# Fitting a minibinder to a Burkholderiales inclusion body protein

A surface that mixes oily and charged side chains sets a binder two chemical tasks: covering the nonpolar groups, and finding partners for any polar groups that lose their water along the way. The site on this target, an inclusion body protein from Burkholderiales, posed that problem to a 68-residue minibinder.

Target sequence: MDTTKPSTSSTPNPALVTGEAQYGIDNPQTVVRILVDTEYVGSTAPTNNGVVGNGVFMMDNRASNGSTAEGNLELHTFAMNGDFIGFYIETVDPNSQNTVIIEGFEPLSGDVFTSAGMPVQVDTDGKIFVGQACVTGNATYRIKCKMVRNGLTQVSIPFMWDPFLTVN

Starting binder: EVYFDPDEGYLRIRVGSSTFSLYPDEDHPDRFLLLARASLRALADVTGDERLVAAAEKAEAEVEEALR

Predicted starting complex, target first:
């Protein structure tokens, strides 16, 4: 009855017809990439208790499913119910001496992850978190991150912002 | 659709119904180039669209020329 892999699915799934991977923590259906301008965030986050309004750029693979604000730090991702959702953070400059990691996620309004689907670290370095869309609805969530700036001294700088997520 | 406006100095990227623009920091034009390159490569990666890879390479070259 339901074979989504061979069907003419209109959803923007990352899987290819051949060499099919099963979706899960290792291969989330919804992928969110986060780019951090470490110089901008490092200078501005401390002036506002870690809350940033710029210097973070989010993109996902769900624009054809309705995601808006692609490239913005308040990306509005439209995931499908049951999706694993991967969050991948990196610096804008791949040669930066500054590092960024995700520390965790906090629901602010609505909670489409619930405790069962709240994103958790899946790599050793804190650059990859995966959660699951467990209920339909609309949510605002907070991503809490840390930057280590390496200059004359090493400084640890927390930063955070609040994107949006809709689960259909 | 991707294009660079050399007179305004920004790169505009259209993804589905979203459009975002990358503006240079006049004091730090090298950071604009890094941001444009990183954004286009990340976008090409998440979409799997080979045309975005080519557009990213073209846009990077145009930005480098404009900043030279």
């Amino acid at each position: 009855m339901d074979t989504t892999k061979p069907s003419t699915s209109s959803t923007p799934n990352p899987a290819l017809v051949t060499g099919e991977a099963q979706y899960g923590i290792d291969n989330p259906q919804t992928v969110v990439r986060i780019l951090v301008d470490t110089e901008y965030v490092g200078s501005t986050a401390p002036t506002n208790n870690g809350v940033v309004g710029n210097g973070v750029f989010m993109m996902d693979n769900r624009a054809s499913n309705g995601s808006t604000a692609e490239g913005n730090l308040e990306l509005h991702t439209f995931a499908m119910n049951g999706d694993f959702i991967g969050f991948y953070i990196e610096t804008v400059d791949p040669n930066s001496q500054n590092t960024v990691i995700i520390e965790g996620f906090e629901p602010l309004s609505g909670d489409v992850f619930t405790s069962a689907g709240m994103p958790v670290q899946v790599d050793t370095d804190g650059k990859i978190f995966v959660g699951q869309a467990c209920v339909t609805g609309n949510a605002t969530y907070r991503i809490k991150c840390k930057m280590v700036r390496n200059g004359l001294t090493q400084v640890s700088i927390p930063f955070m912002w609040d994107p949006f997520l809709t689960v259909n | 659709e991707v294009y660079f406006d050399p007179d305004e100095g920004y790169l505009r990227i259209r993804v589905g119904s979203s459009t975002f623009s990358l503006y240079p920091d006049e004091d730090h034009p090298d950071r604009f180039l890094l941001l444009a390159r990183a954004s286009l490569r990340a976008l090409a990666d998440v979409t799997g669209d080979e045309r975005l890879v080519a557009a990213a390479e073209k846009a990077e070259a145009e930005v480098e020329e404009a900043l030279r």

All structures and binding effects described here were computed, and none was measured. In each round, a script mutated the baseline, meaning the best design so far. The starting binder had no reliable placement on the target.

## Round 1: p.Leu43Asp and p.Asp45Glu

This pair was expected to reduce affinity. Both mutations lay in the binder's first helix, where one replaced an oily side chain with an acid and the other lengthened an acid. Neither design docked convincingly, so contacts could not explain the difference. The starting binder remained the baseline.

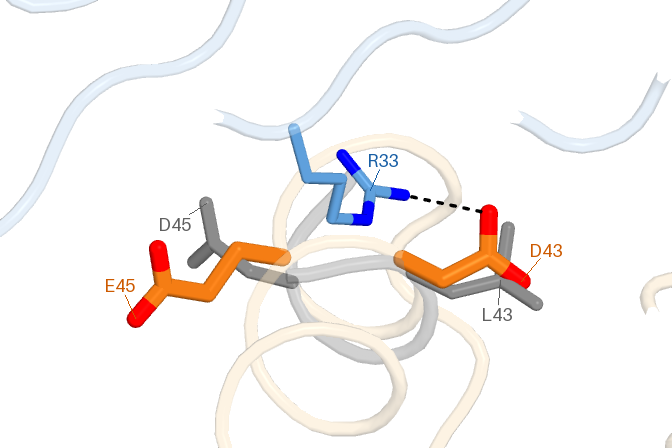
p.Leu43Asp and p.Asp45Glu near target Arg33, with the old binder laid onto the new pose (old side chains gray, new ones orange, target blue). These views use one predicted model apiece and draw its polar contacts as dashes; the text counts only contacts that most of the models share.

## Round 2: p.Gly48Asp

A large gain in affinity was predicted for p.Gly48Asp, and it entered the baseline. The binder now had a credible pose, although Asp48, in the loop after the first helix, made no consistent target contact. Replacing flexible glycine may have steadied the loop, but the contacts left the gain unexplained.

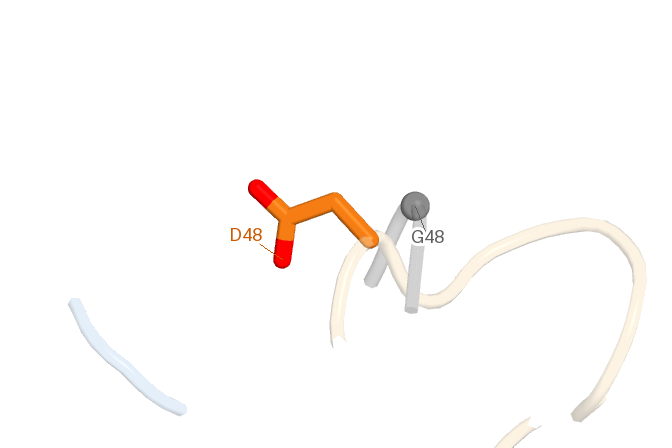
p.Gly48Asp, with the old binder laid onto the new pose and no target residue close enough to draw.

## Round 3: p.Gly16Met and p.Leu35Tyr

Together these were expected to reduce affinity sharply, and both were dropped. The binder's loop residue Gly16 had grazed target Ala63, while its helical Leu35 had rested against target Phe57 and Val92. The variant had no dependable pose. Tyrosine may have crowded that nonpolar patch, or the loop may have needed glycine.

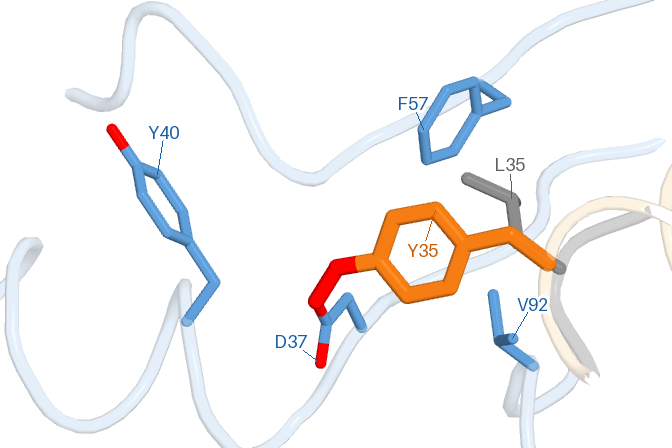
p.Leu35Tyr with target Asp37, Tyr40, Phe57 and Val92.

## Round 4: p.Pro24Ala and p.Ala42Gly

These mutations were expected to enhance affinity and were carried forward. Binder position 24, in the third strand, had no steady contact before or after. In the first helix, Ala42 had brushed target Arg33, Leu35 and Met59, whereas Gly42 brushed only Arg33 and Met59.

The pose also shifted. Binder Val15 left target Glu70, and Ser18 lost its hydrogen bonds to the backbone of target Ala69 and Glu70. In exchange, binder Phe20 settled against Glu70, Ser21 formed a backbone-to-backbone hydrogen bond with it, and Leu22 met target Phe57. This reseating of the strand plausibly explained the gain, though neither mutation could be credited alone.

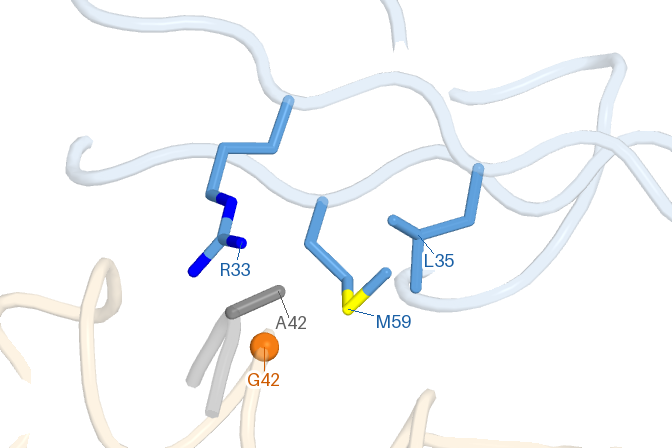
p.Ala42Gly with target Arg33, Leu35 and Met59.

## Round 5: p.Val46Ala and p.Leu52Phe

Predicted affinity fell steeply with this pair, which was discarded. Binder Val46, in the first helix, had nestled among target Val31, Arg33, Met59 and Asp60, while Leu52 in the second helix had only skimmed Ala63. The variant could not be placed reliably. Alanine may have left Val46's space underfilled, though the bulkier Phe52 could have contributed.

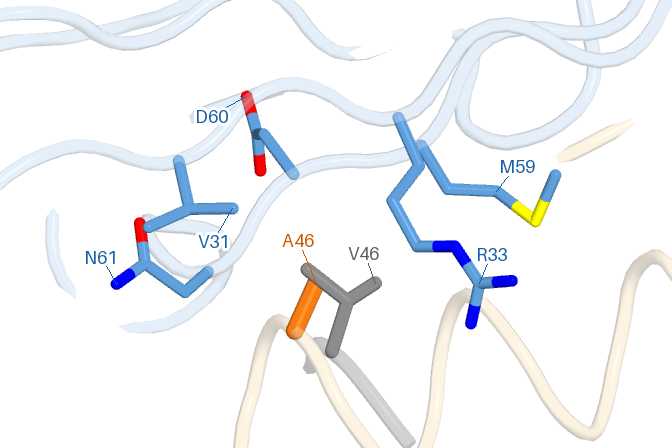
p.Val46Ala laid onto the earlier pose, with target Val31, Arg33, Met59, Asp60 and Asn61.

## Round 6: p.Val46Glu

On its own, p.Val46Glu was expected to reduce affinity greatly. No convincing pose survived, and valine stayed. Glutamate would have brought a charge against nonpolar target Val31 and Met59 and near acidic Asp60, a cost that neighboring Arg33 apparently could not offset.

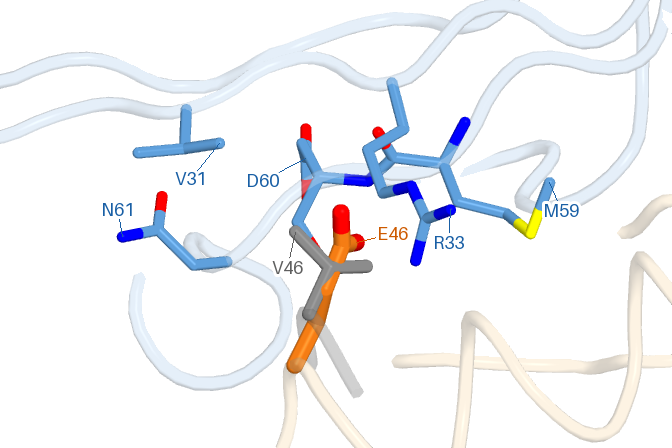
p.Val46Glu laid onto the earlier pose, with target Val31, Arg33, Met59, Asp60 and Asn61.

## Round 7: p.Ser18Val and p.Ser39Met

The prediction here was much weaker binding, so the baseline held. Binder strand position 18 traded a glancing contact with target Ala63 for packing against Glu70. Helix position 39, formerly just touching target Leu35, Phe57 and Met59, now leaned on Phe57, and binder Tyr23 reached target Tyr40.

However, binder Phe20 and Ser21 lost their hold on Glu70, and Asp25 left Tyr40. The larger side chains seemed to have gained local contacts by displacing the strand.

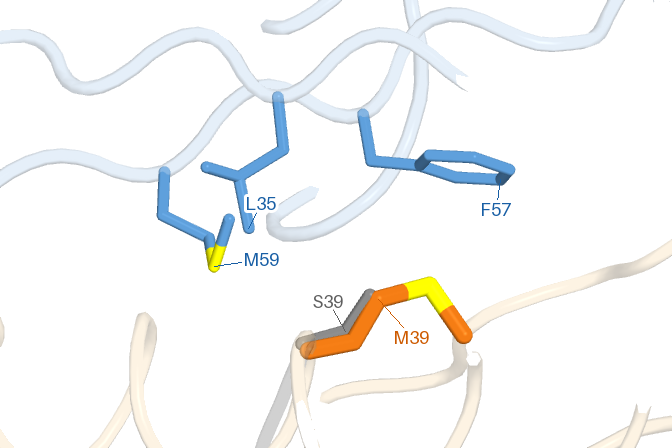
p.Ser39Met with target Leu35, Phe57 and Met59.

## Round 8: p.Leu34Pro and p.Val46Trp

A severe loss of affinity was computed for these first-helix mutations, and neither was kept. Binder Leu34 had only grazed target Val92, but proline tends to disrupt a helix. Tryptophan may also have overfilled valine's place by target Val31 and Met59. Either could account for the lack of a trustworthy pose.

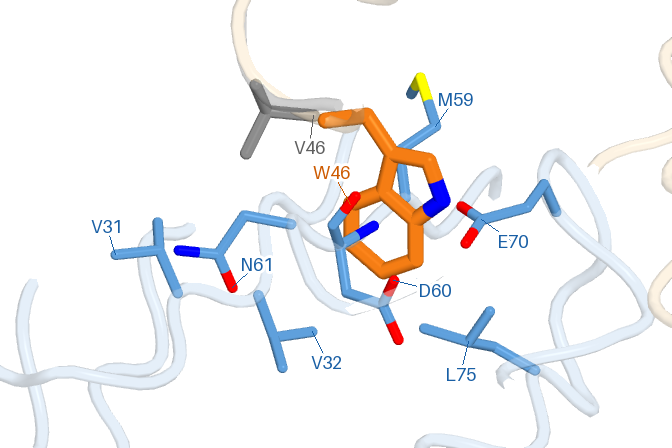
p.Val46Trp laid onto the earlier pose, with nearby target residues including Val31, Met59, Asp60 and Glu70.

## Round 9: p.Ser21Thr and p.Leu43Phe

This combination was expected to enhance affinity and became the baseline. Binder Thr21 preserved the backbone hydrogen bond to target Glu70, and its branched side chain is generally well suited to strands. Leu43 had lain against target Met59, while the broader Phe43 ring reached both Met59 and Glu70. Either effect could have helped.

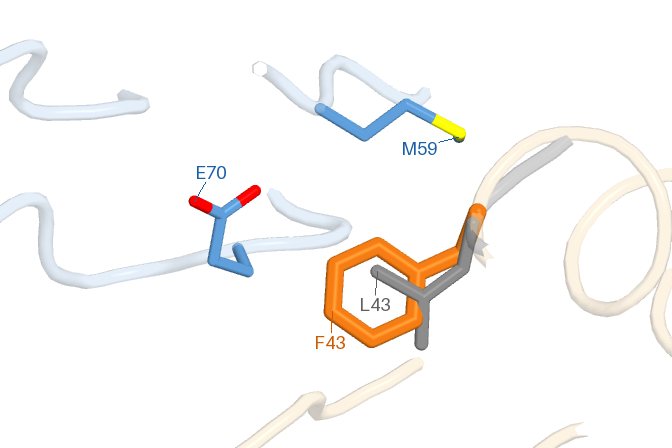
p.Leu43Phe with target Met59 and Glu70.

## Round 10: p.Asp49Ser and p.Leu52Met

Affinity was expected to decline with these mutations, and they were set aside. Binder loop position 49 had no lasting target contact in either form, and Met52 gave up leucine's faint touch on target Ala63. Binder Val46 also lost target Val31, suggesting an indirect disturbance of the helix end.

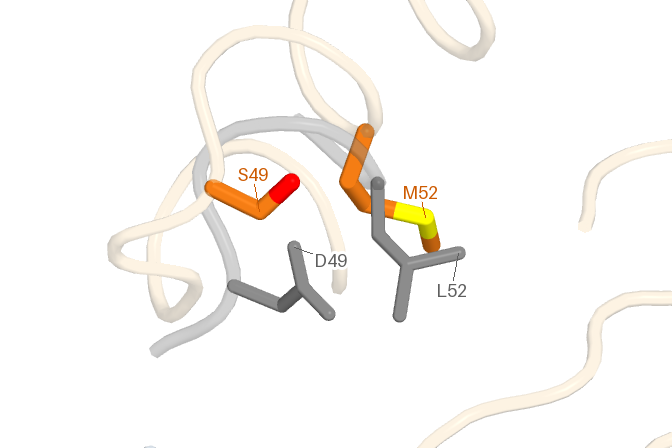
p.Asp49Ser and p.Leu52Met, with the old binder laid onto the new pose and no target residue close enough to draw.

## Round 11: p.Phe43His and p.Asp48Trp

The pair was expected to reduce affinity drastically and was rejected. By this stage, binder Asp48 sat against target Asn61 and Arg62, hydrogen-bonding to the backbone of Ala63 and Ser64 and to the Ser64 side chain. Tryptophan could not have reproduced that carboxylate network, and histidine offered target Met59 a more polar partner than Phe43. The variant had no clear pose, and the two effects could not be separated.

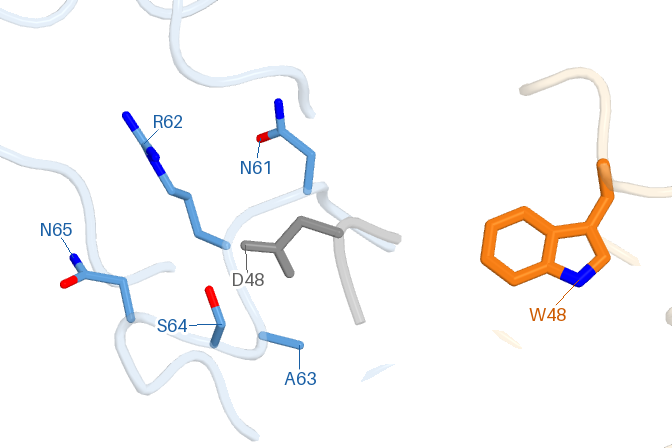
p.Asp48Trp laid onto the earlier pose, with target Asn61, Arg62, Ala63, Ser64 and Asn65.

## Round 12: p.Leu22Val and p.Leu35Met

Lower affinity was predicted, and both leucines stayed. On the binder's strand, the shorter Val22 no longer reached target Phe57. On its helix, Met35 kept target Phe57 and Val92 but lost Asp37. Both replacements were hydrophobic, so reach and shape probably mattered as well as oiliness.

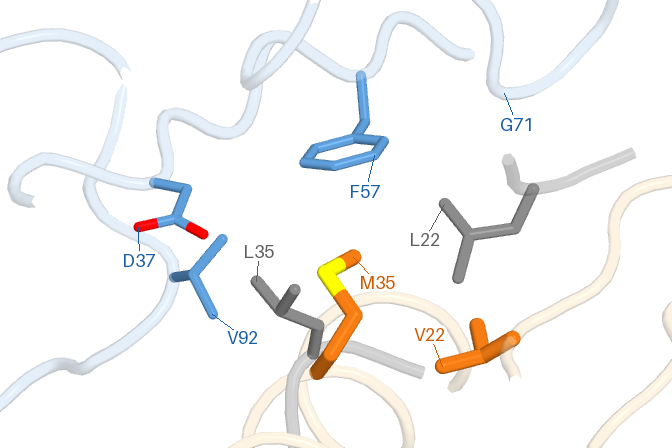
p.Leu22Val and p.Leu35Met with target Asp37, Phe57, Gly71 and Val92.

## Round 13: p.Tyr23Val and p.Ala38Gly

These were expected to weaken binding substantially and were not retained. Binder Tyr23 had hydrogen-bonded to target Asn54 through its backbone, and Ala38 had pressed against target Val92. The variant found no reliable placement. Glycine removed the contacting methyl group and may have loosened the helix, while valine may have altered the strand's packing.

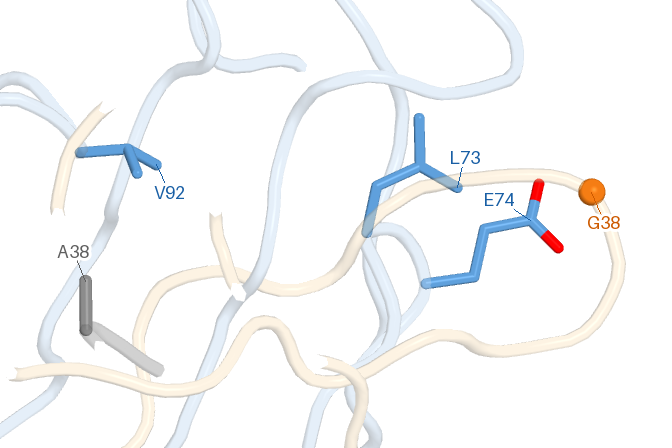
p.Ala38Gly laid onto the earlier pose, with target Leu73, Glu74 and Val92.

## Round 14: p.Phe43Glu

This single mutation was expected to reduce affinity dramatically, so Phe43 remained. Its ring had covered target Met59 and Glu70, and without it the pose became uncertain. Glutamate probably suited neither the nonpolar methionine nor the like-charged Glu70, consistent with the setbacks in variants carrying aspartate or histidine here.

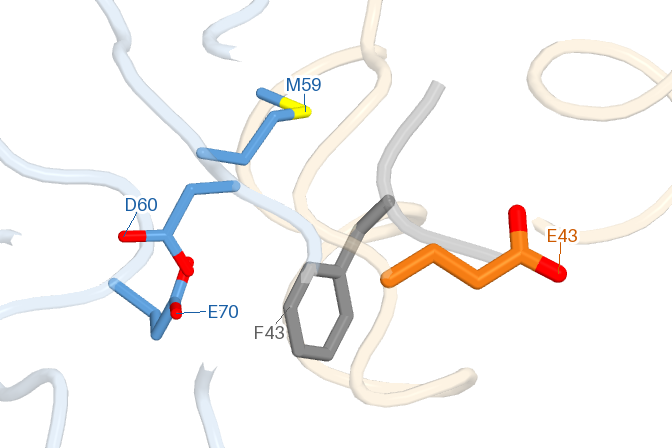
p.Phe43Glu laid onto the earlier pose, with target Met59, Asp60 and Glu70.

## Round 15: p.Arg31Thr and p.Asp49Val

Computed affinity dropped heavily, leaving the baseline unchanged. Binder Arg31, in the first helix, had formed salt bridges with target Asp37 and Glu39, which short, neutral threonine could not replace. That loss may explain why no credible pose remained, although Asp49 could have supported its own loop without steadily touching the target.

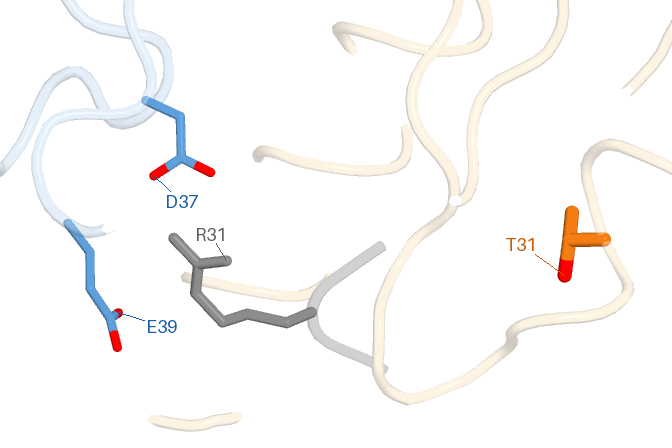
p.Arg31Thr laid onto the earlier pose, with target Asp37 and Glu39.

## Round 16: p.Thr21Ser and p.Asp45His

A large reduction in affinity was expected from this pair, and it was abandoned. Binder His45 still touched target Arg33 but lacked aspartate's salt bridge. Position 21 also lost its backbone bond to target Glu70. Because serine had made that bond in an earlier baseline, p.Thr21Ser alone seemed an incomplete explanation.

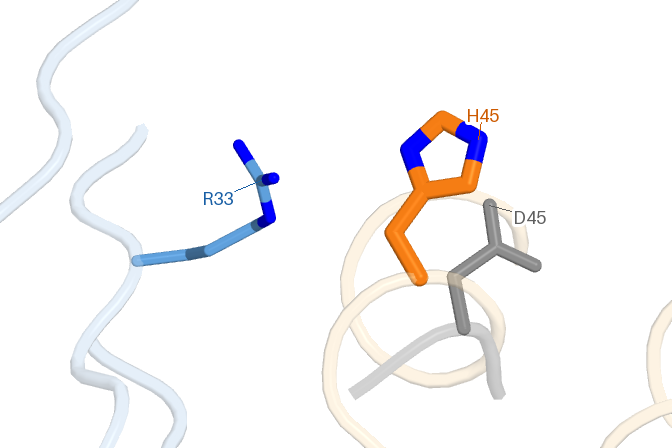
p.Asp45His with target Arg33.

## Round 17: p.Glu26Val and p.Ala38Thr

These mutations were expected to enhance affinity, and both were adopted. Binder loop residue Glu26 had held a negative charge near target Asp37, which neutral Val26 merely brushed. Thr38 kept alanine's packing against target Val92 and added a hydrogen bond to its backbone. Less repulsion and the new bond were both plausible contributors.

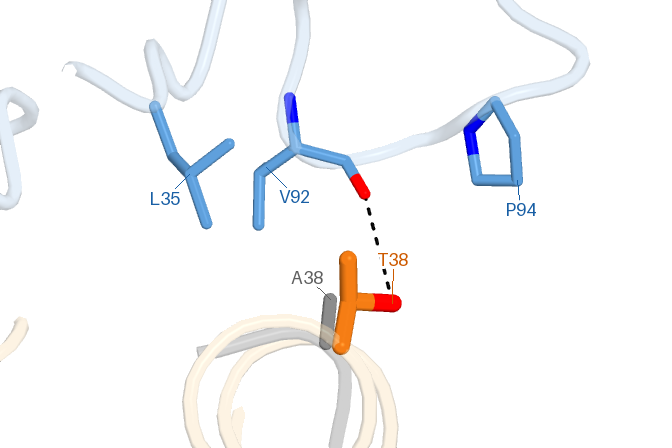
p.Ala38Thr with target Leu35, Val92 and Pro94.

## The resulting design

The best design overall carried p.Ser21Thr, p.Pro24Ala, p.Glu26Val, p.Ala38Thr, p.Ala42Gly, p.Leu43Phe and p.Gly48Asp. Its interface was modelled with confidence, and it was expected to bind far more strongly than the starting binder.

Final binder: EVYFDPDEGYLRIRVGSSTFTLYADVDHPDRFLLLARTSLRGFADVTDDERLVAAAEKAEAEVEEALR

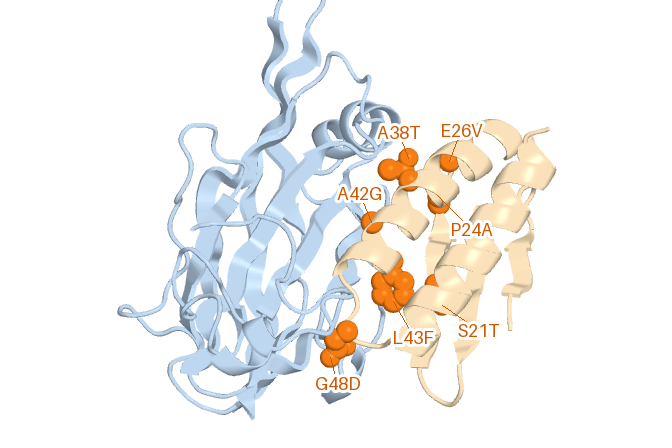
The final complex, with the target pale blue, the binder pale orange and side chains that differ from the start as orange spheres.

## What this target wanted

The predictions favored well-fitted hydrophobic side chains on the binder's first helix: compact Val46 against target Val31 and Met59, aromatic Phe43 over Met59 and Glu70, and Leu35 beside Val92. Small residues at binder positions 39 and 42 accompanied this fit. On the third strand, Phe20 lay against target Glu70 and Gly71, Thr21 bonded to the Glu70 backbone, and Leu22 and Ala24 covered Phe57.

Around that packing, they favored matched polar partners: binder Arg31 for target Asp37 and Glu39, Asp45 for Arg33, Asp48 for the stretch from Asn61 to Ser64, and Thr38 for the Val92 backbone. A neutral residue at binder position 26 avoided a like charge near Asp37.

The clearest thing to avoid was glutamate at binder position 43 or 46, each of which was sharply disfavored on its own. Paired mutations also argued, less directly, against resizing Val46, shortening Leu22, removing salt bridges, placing proline in the helix, or adding bulk that displaced the strand from target Glu70.